# Side-chain swaps in a nanobody against a Bacillota DUF86 domain-containing protein

Target, a DUF86 domain-containing protein from Bacillota: MVKREIVISRIDKLNEYINILKSVKKYDKKKYIDDPLIYGSSERFLHLSIECVLDIGNHVISDMRYRKPENDKDIFLVLYENKIINEKLKNNLCNMAGFRNILVYDYMKLDRGLVYDTINNNLKDIEAFVKIIVEYI

Starting nanobody: EVQLVESGGGLVQPGGSLTLSCAASGSTSSILITAWYRQAPGKKRELVAGIHVDGVTDYMDSVKGRFTISRDNAKNSVYLQMNSLRAEDTAVYYCAALANIGGELPTYWGQGTLVTVSS

Computed backbone of the complex, before any changes:
């Protein structure tokens, strides 16, 4: 049984971050890249969003007593193996976990065009994950 | 709406220190990041330091270790402590804030405060 209160708290924070990131979609790519306040804030909230997804995944895996993940990407493989998410969503979330490491550890080499593209194209994957988790709690 | 008022600029000798203040009023709970910019004569405005709503800070390379950005939420104020000042730090310093207001991300600017570093 998944501990509902912890997961709900994480979902609430995640939704807050997603809503901020949705506001970024109103800017074209050039405006985004040229404005350090916009890209700096966006990078921070994208990082926090991915952390929430990883944390929620870990809580579900632990509460359901699934196999222990070996790393962050393995979290989504475990969820896929147990039929919580489909293969397409697993692949997309694994890619986002890899992207999180660049946001955290290699800030000076960060491709801001890629961050913009990720915000515009992949928030839907995070939202899909949230919908699935809400149905199980 | 957010209003920003800078203070603390002035004339200082090389190696000296100054503290800039940015007092915010209005919809201050909507602020996502507050930052200091500077603009020297004939140069582009450049980001100096920023502080995010969650407290994480960023600095341009040339000021790391010399400048410190901080926030006092009770006073709705952001500070830039500038130590070991150099002639190259001479500029008008502007406070800027990015806010989330009704799904829009407007940027608000202060009027600027002059910092002059000269022997």
């Amino acid at each position: 049984m998944v501990k509902r209160e912890i997961v709900i708290s994480r979902i609430d924070k995640l939704n807050e971050y997603i809503n901020i990131l949705k506001s970024v979609k109103k800017y074209d790519k050039k405006k985004y890249i040229d404005d350090p306040l916009i890209y700096g804030s966006s990078e921070r909230f994208l990082h926090l969003s991915i952390e929430c997804v990883l944390d929620i995944g870990n809580h579900v895996i632990s509460d359901m007593r699934y196999r222990k993940p070996e790393n962050d990407k393995d979290i989504f493989l475990v969820l896929y193996e147990n039929k919580i998410i489909n293969e397409k969503l697993k692949n997309n979330l694994c890619n986002m976990a890899g992207f999180r490491n660049i946001l955290v550890y290699d800030y000076m080499k960060l491709d801001r065009g890629l961050v913009y593209d990720t915000i515009n194209n992949n928030l839907k994957d995070i939202e899909a994950f949230v919908k699935i988790i809400v149905e199980y709690i | 709406e957010v209003q920003l008022v800078e203070s603390g600029g002035g004339l200082v000798q090389p190696g000296g220190s100054l503290t800039l203040s940015c007092a915010a009023s209005g919809s201050t709970s909507s602020i996502l990041i507050t930052a200091w910019y500077r603009q020297a004569p004939g140069k582009k405005r450049e980001l100096v330091a920023g502080i995010h709503v969650d407290g994480v800070t960023d600095y341009m390379d040339s000021v790391k270790g010399r400048f410190t950005i901080s926030r006092d939420n009770a006073k709705n104020s952001v500070y830039l402590q500038m130590n070991s000042l150099r002639a190259e730090d001479t500029a008008v310093y502007y406070c800027a804030a990015l806010a989330n207001i009704g799904g829009e991300l407007p940027t608000y600017w202060g009027q600027g405060t002059l910092v002059t570093v000269s022997s």

The site was largely helical. On the target, Ile20, Val24, Tyr27, Pro36, Leu37, Ile38 and Phe45 offered hydrophobic surface, Gly40 exposed a stretch of backbone, and Lys26, Asp35 and Arg44 supplied charge. The starting nanobody engaged the site with all three CDR loops and two framework residues. Numbering is sequential along each chain and follows no antibody scheme.

All structures and binding effects described here were computed, and none is an experimental finding. Each round made one swap in the best design so far, called the incumbent.

## CDR3 along the target from Ile20 to Ile38

Round 1 made L98H, replacing a CDR3 leucine that lay against the target's Leu37 and Ile38. Compared with the incumbent, it was predicted to produce far looser binding, and Leu98 stayed. The variant could not be placed reliably on the target. A polar imidazole probably made a poor partner for two aliphatic side chains.

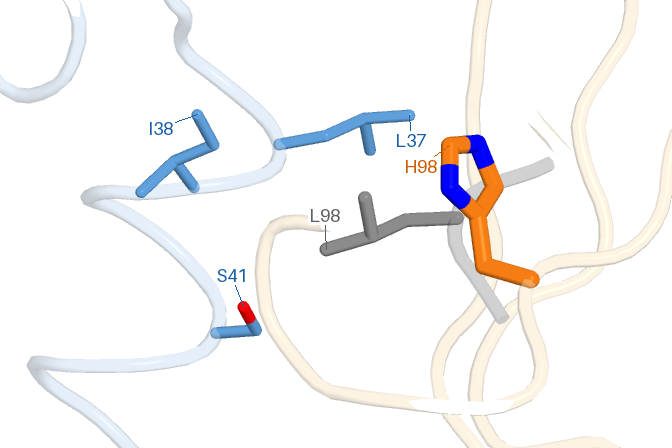
L98H, with the old side chain in gray, the new one in orange, and target residues Leu37, Ile38 and Ser41 in blue. Only one of the repeated predictions is pictured each time, with dashes for its possible hydrogen bonds; the text goes by what most predictions agree on, which may be fewer bonds.

Round 2 made G103D, at a glycine whose backbone hydrogen-bonded to the target's Ser23 and Lys26. Against the incumbent, the swap was predicted to leave the nanobody a far poorer binder, and it was dropped. No dependable bound arrangement emerged. Glycine allows close approach and unusual backbone angles, so adding a side chain may have crowded or distorted the loop.

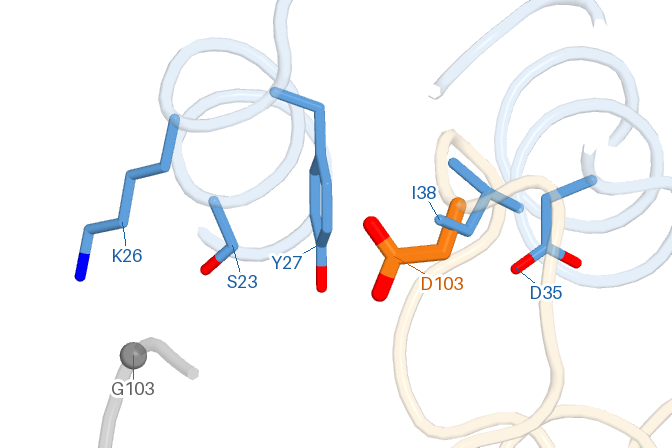
G103D laid onto the earlier design's pose, with target residues Ser23, Lys26, Tyr27, Asp35 and Ile38.

Round 3 made N100Y, where the asparagine only grazed the target's Ile20 and Ser23. This CDR3 swap was predicted to strengthen binding greatly, and the variant became the incumbent. Tyr100 rested against Ile20, suggesting that the larger ring covered hydrophobic surface that the short amide had left exposed.

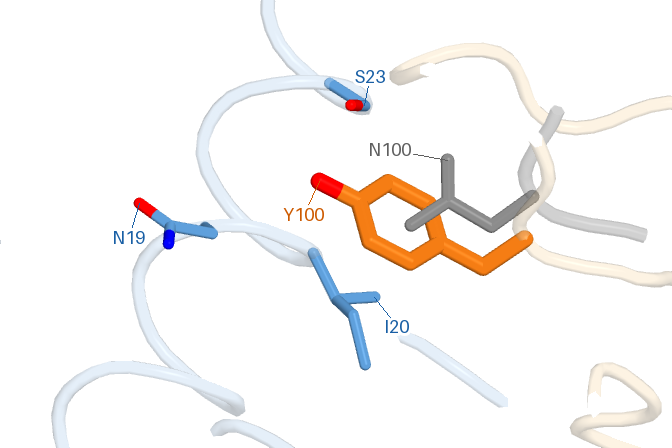
N100Y beside target residues Asn19, Ile20 and Ser23.

Round 4 made T107R, at a threonine in marginal contact with the target's Leu37. Compared with the incumbent, it produced about equivalent predicted binding, so Thr107 stayed. The arginine leaned on Leu37 and formed a salt bridge with the target's Asp35. The cost of desolvating and ordering a long, charged side chain may have cancelled those gains.

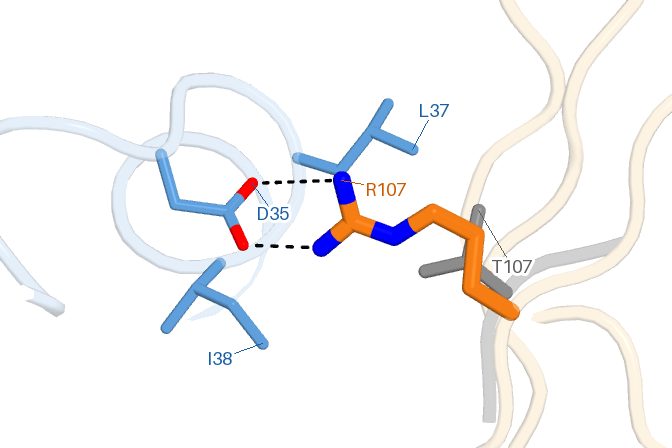
T107R beside target residues Asp35, Leu37 and Ile38.

## CDR1 and CDR2 over the target's Leu37 and Gly40

Round 5 made I33L in CDR1, where the isoleucine sat against the target's Leu37. Against the incumbent, the swap was predicted to yield a better binder, and it was carried forward with N100Y. Leu33 touched the same partner, so the contacts alone did not explain the gain. Moving the branch point away from the backbone may have eased the fit.

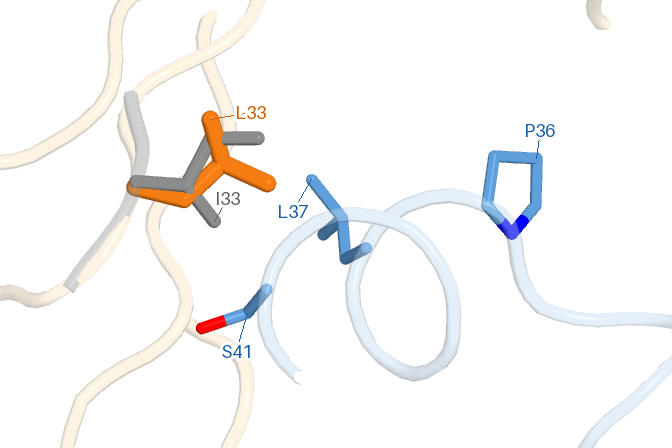
I33L beside target residues Pro36, Leu37 and Ser41.

Round 6 made H52Y, at a histidine that lay over the target's Gly40 and Arg44. This CDR2 swap was predicted to weaken binding sharply and was discarded. Tyr52 kept both contacts and added a hydrogen bond to the Gly40 backbone, none of which accounted for the loss. One possibility is that the longer side chain fitted poorly so close to the helix.

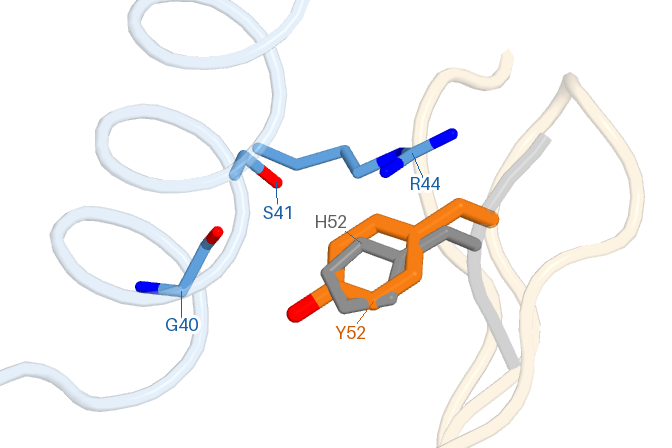
H52Y beside target residues Gly40, Ser41 and Arg44.

## Polar and charged positions in CDR3 and CDR2

Round 7 made T107E, again replacing the threonine that brushed the target's Leu37. Compared with the incumbent, it produced tighter predicted binding and joined N100Y and I33L. Glu107 packed against Leu37, although it sat near the like charge of the target's Asp35. Elsewhere, the binder's Leu33, Tyr37 and Asp58 gained contacts with the target's Gly40, Pro36 and Tyr107, respectively. The benefit may therefore have come from a small change in how the whole nanobody was seated.

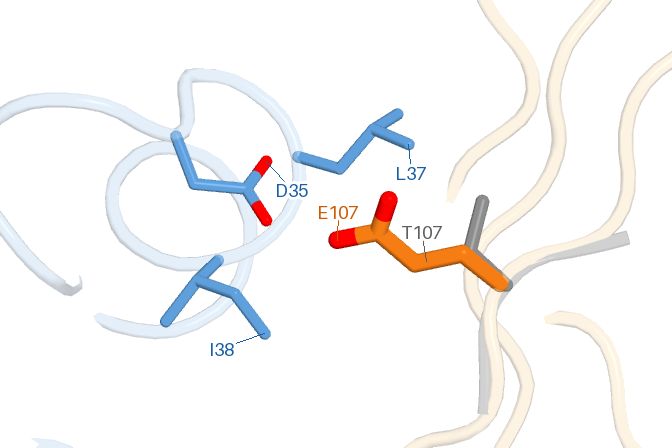
T107E beside target residues Asp35, Leu37 and Ile38.

Round 8 made E107R, reversing the charge of the glutamate that lay on the target's Leu37 and near its Asp35. Against the incumbent, the swap was predicted to give a poorer binder, and Glu107 stayed. Arginine again touched Leu37 and paired with Asp35, but the binder's Leu33 lost the target's Gly40, and framework residues Tyr37 and Leu47 both lost the target's Pro36. Across the three residues tried here, packing over the wider interface seemed to matter more than local charge pairing.

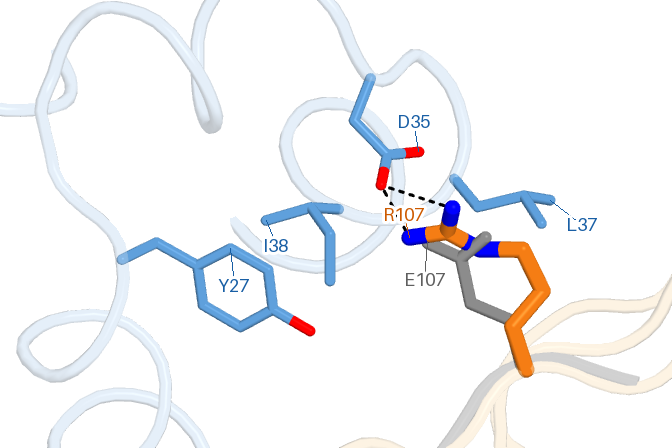
E107R beside target residues Tyr27, Asp35, Leu37 and Ile38.

Round 9 made D58N, neutralizing an aspartate that rested on the target's Tyr107. This CDR2 swap was predicted to leave binding much as it was and was not adopted. Asn58 kept the contact, while the binder's Asp54 lost its packing against the target's Arg44. The negative charge at position 58 appeared to contribute little.

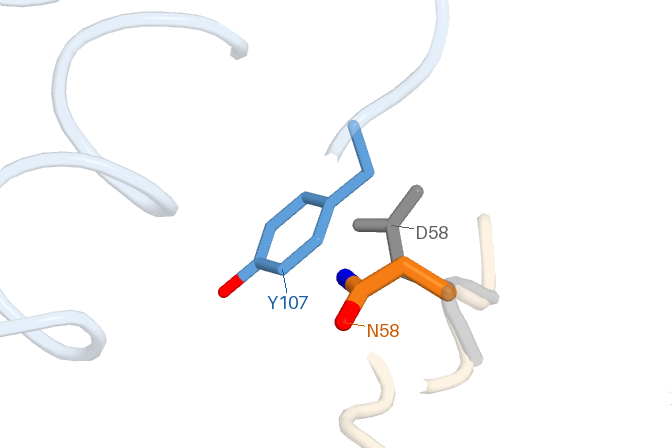
D58N beside target residue Tyr107.

Round 10 made E104V, at a CDR3 glutamate that formed a salt bridge with the target's Lys26. Compared with the incumbent, it produced roughly equivalent computed binding, and Glu104 remained. Valine gave up the bridge and only skimmed the target's Ser23 and Lys26. The ion pair was probably worth little, as is common where water competes for both charges.

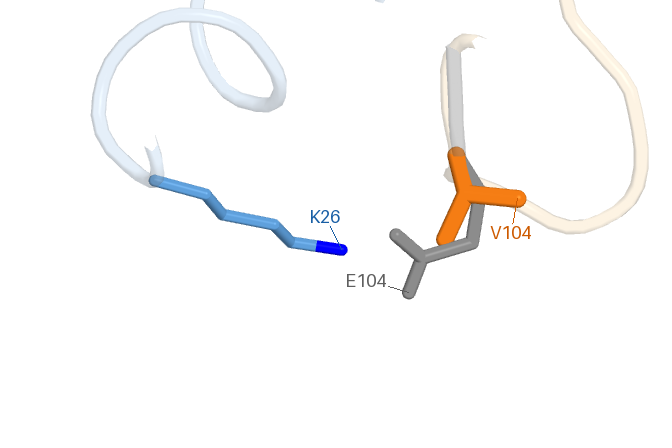
E104V beside target residue Lys26.

## Packing around the target helix from Pro36 to Phe45

Round 11 made L98V, shortening the leucine that contacted the target's Leu37 and Ile38. Against the incumbent, the swap was predicted to leave the nanobody a poorer binder, and it was set aside. Val98 reached Leu37 but not Ile38. The binder's His52, Asp54 and Leu105 also lost packing against the target's Gly40, Arg44 and Val24, respectively. Hydrophobic character alone was apparently insufficient without leucine's reach.

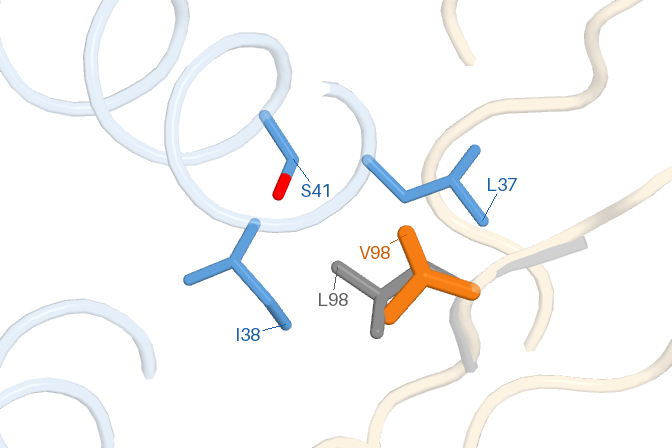
L98V beside target residues Leu37, Ile38 and Ser41.

Round 12 made L32W, at a leucine nestled against the target's Ile20 and Phe45. This CDR1 swap was predicted to weaken binding severely, so Leu32 was retained. The modelled complex was too uncertain to assign contacts. The indole was probably too bulky for the space that leucine occupied.

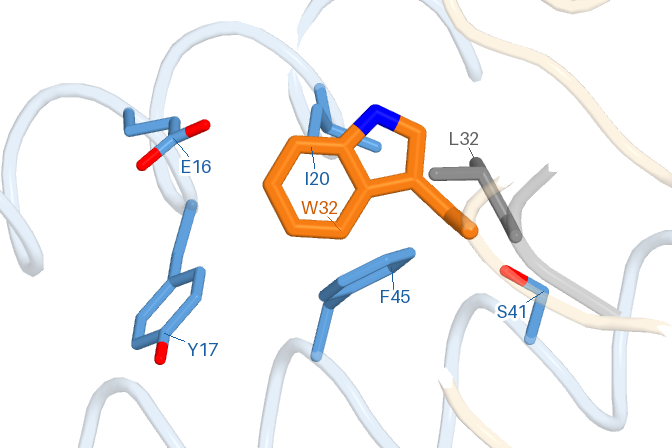
L32W beside target residues Glu16, Tyr17, Ile20, Ser41 and Phe45.

Round 13 made A96V at the base of CDR3, where alanine scarcely reached the target's Leu37. Compared with the incumbent, it was predicted to produce looser binding and was not kept. Val96 made fuller contact with Leu37, but the binder's Leu33 and His52 lost the target's Gly40, and the binder's Tyr37 lost the target's Pro36. The added bulk may have propped the surfaces apart.

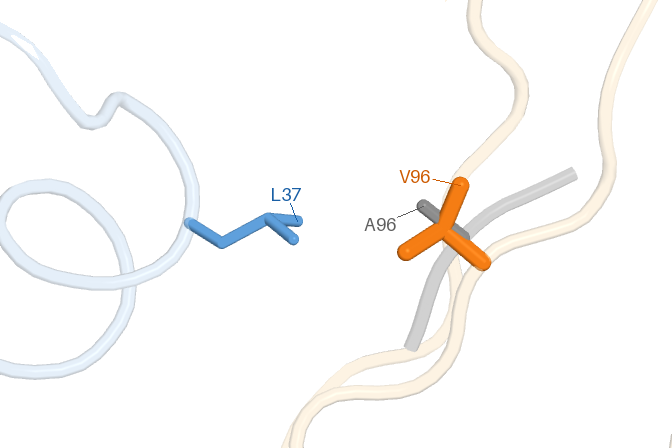
A96V beside target residue Leu37.

Round 14 made D58W, at the CDR2 aspartate lying against the target's Tyr107. Against the incumbent, the swap was predicted to leave the binder essentially unchanged, and Asp58 stayed. Trp58 contacted the target's Gly40 instead. The binder's His52 exchanged Gly40 for the target's Phe45, and the binder's Leu33 gained the target's Ser41. The position seemed to have room for a large ring, which rearranged contacts without a net benefit.

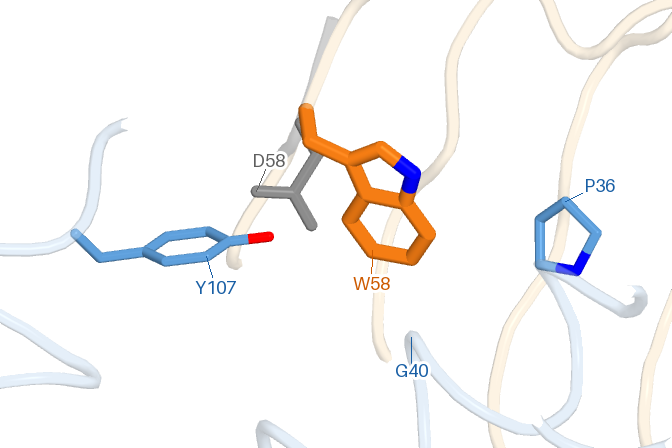
D58W beside target residues Pro36, Gly40 and Tyr107.

Round 15 made L98F, putting an aromatic ring in place of the leucine on the target's Leu37 and Ile38. This CDR3 swap was predicted to weaken binding greatly and was rejected. The variant had no trustworthy placement on the target. Together with the histidine and valine results, this suggested a space matched to leucine in both size and shape.

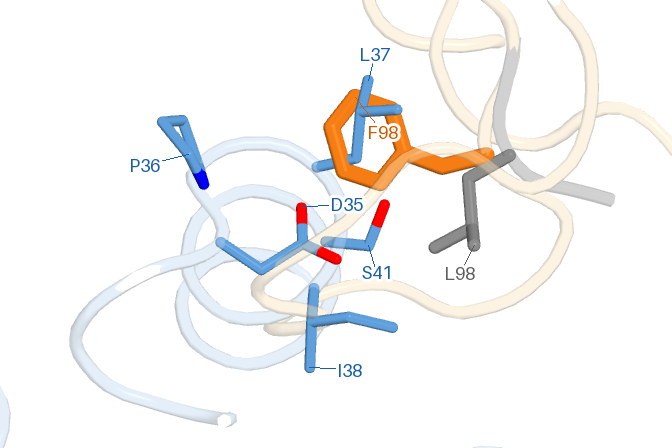
L98F laid onto the earlier design's pose, with target residues Asp35, Pro36, Leu37, Ile38 and Ser41.

## The interface as a whole

The best design carried I33L/N100Y/T107E. It was predicted to bind far better than the starting nanobody, and its interface was modelled with confidence.

Its sequence was: EVQLVESGGGLVQPGGSLTLSCAASGSTSSILLTAWYRQAPGKKRELVAGIHVDGVTDYMDSVKGRFTISRDNAKNSVYLQMNSLRAEDTAVYYCAALAYIGGELPEYWGQGTLVTVSS

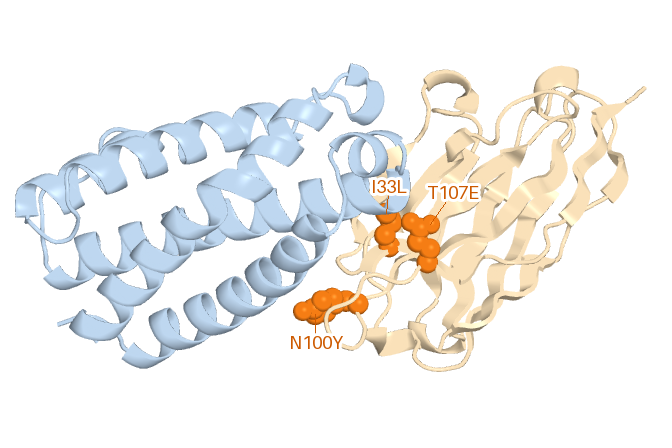
The whole final complex, with the target in pale blue, the binder in pale orange and the I33L/N100Y/T107E side chains as orange spheres.

The predictions favored closely fitted hydrophobic side chains over the target's Ile20, Leu37, Ile38 and Phe45. On the binder, that meant leucine at positions 32, 33 and 98, and tyrosine at 100. They also favored glycine at 103, where the backbone made the contacts, a small alanine at 96, and histidine over tyrosine at 52. The binder's Tyr37, Leu47, Asp54, Val56 and Leu105 also touched the target but were never varied.

Charge pairing was a poor guide. Glutamate was preferred at binder position 107 despite the target's nearby Asp35, while binder positions 58 and 104 gave up their charges with little predicted effect. The changes to avoid were extra bulk at binder positions 32, 52, 96 and 103, and a shorter or aromatic residue at 98. More generally, the predictions argued against gaining one local contact at the expense of packing on the target's Pro36 and Gly40.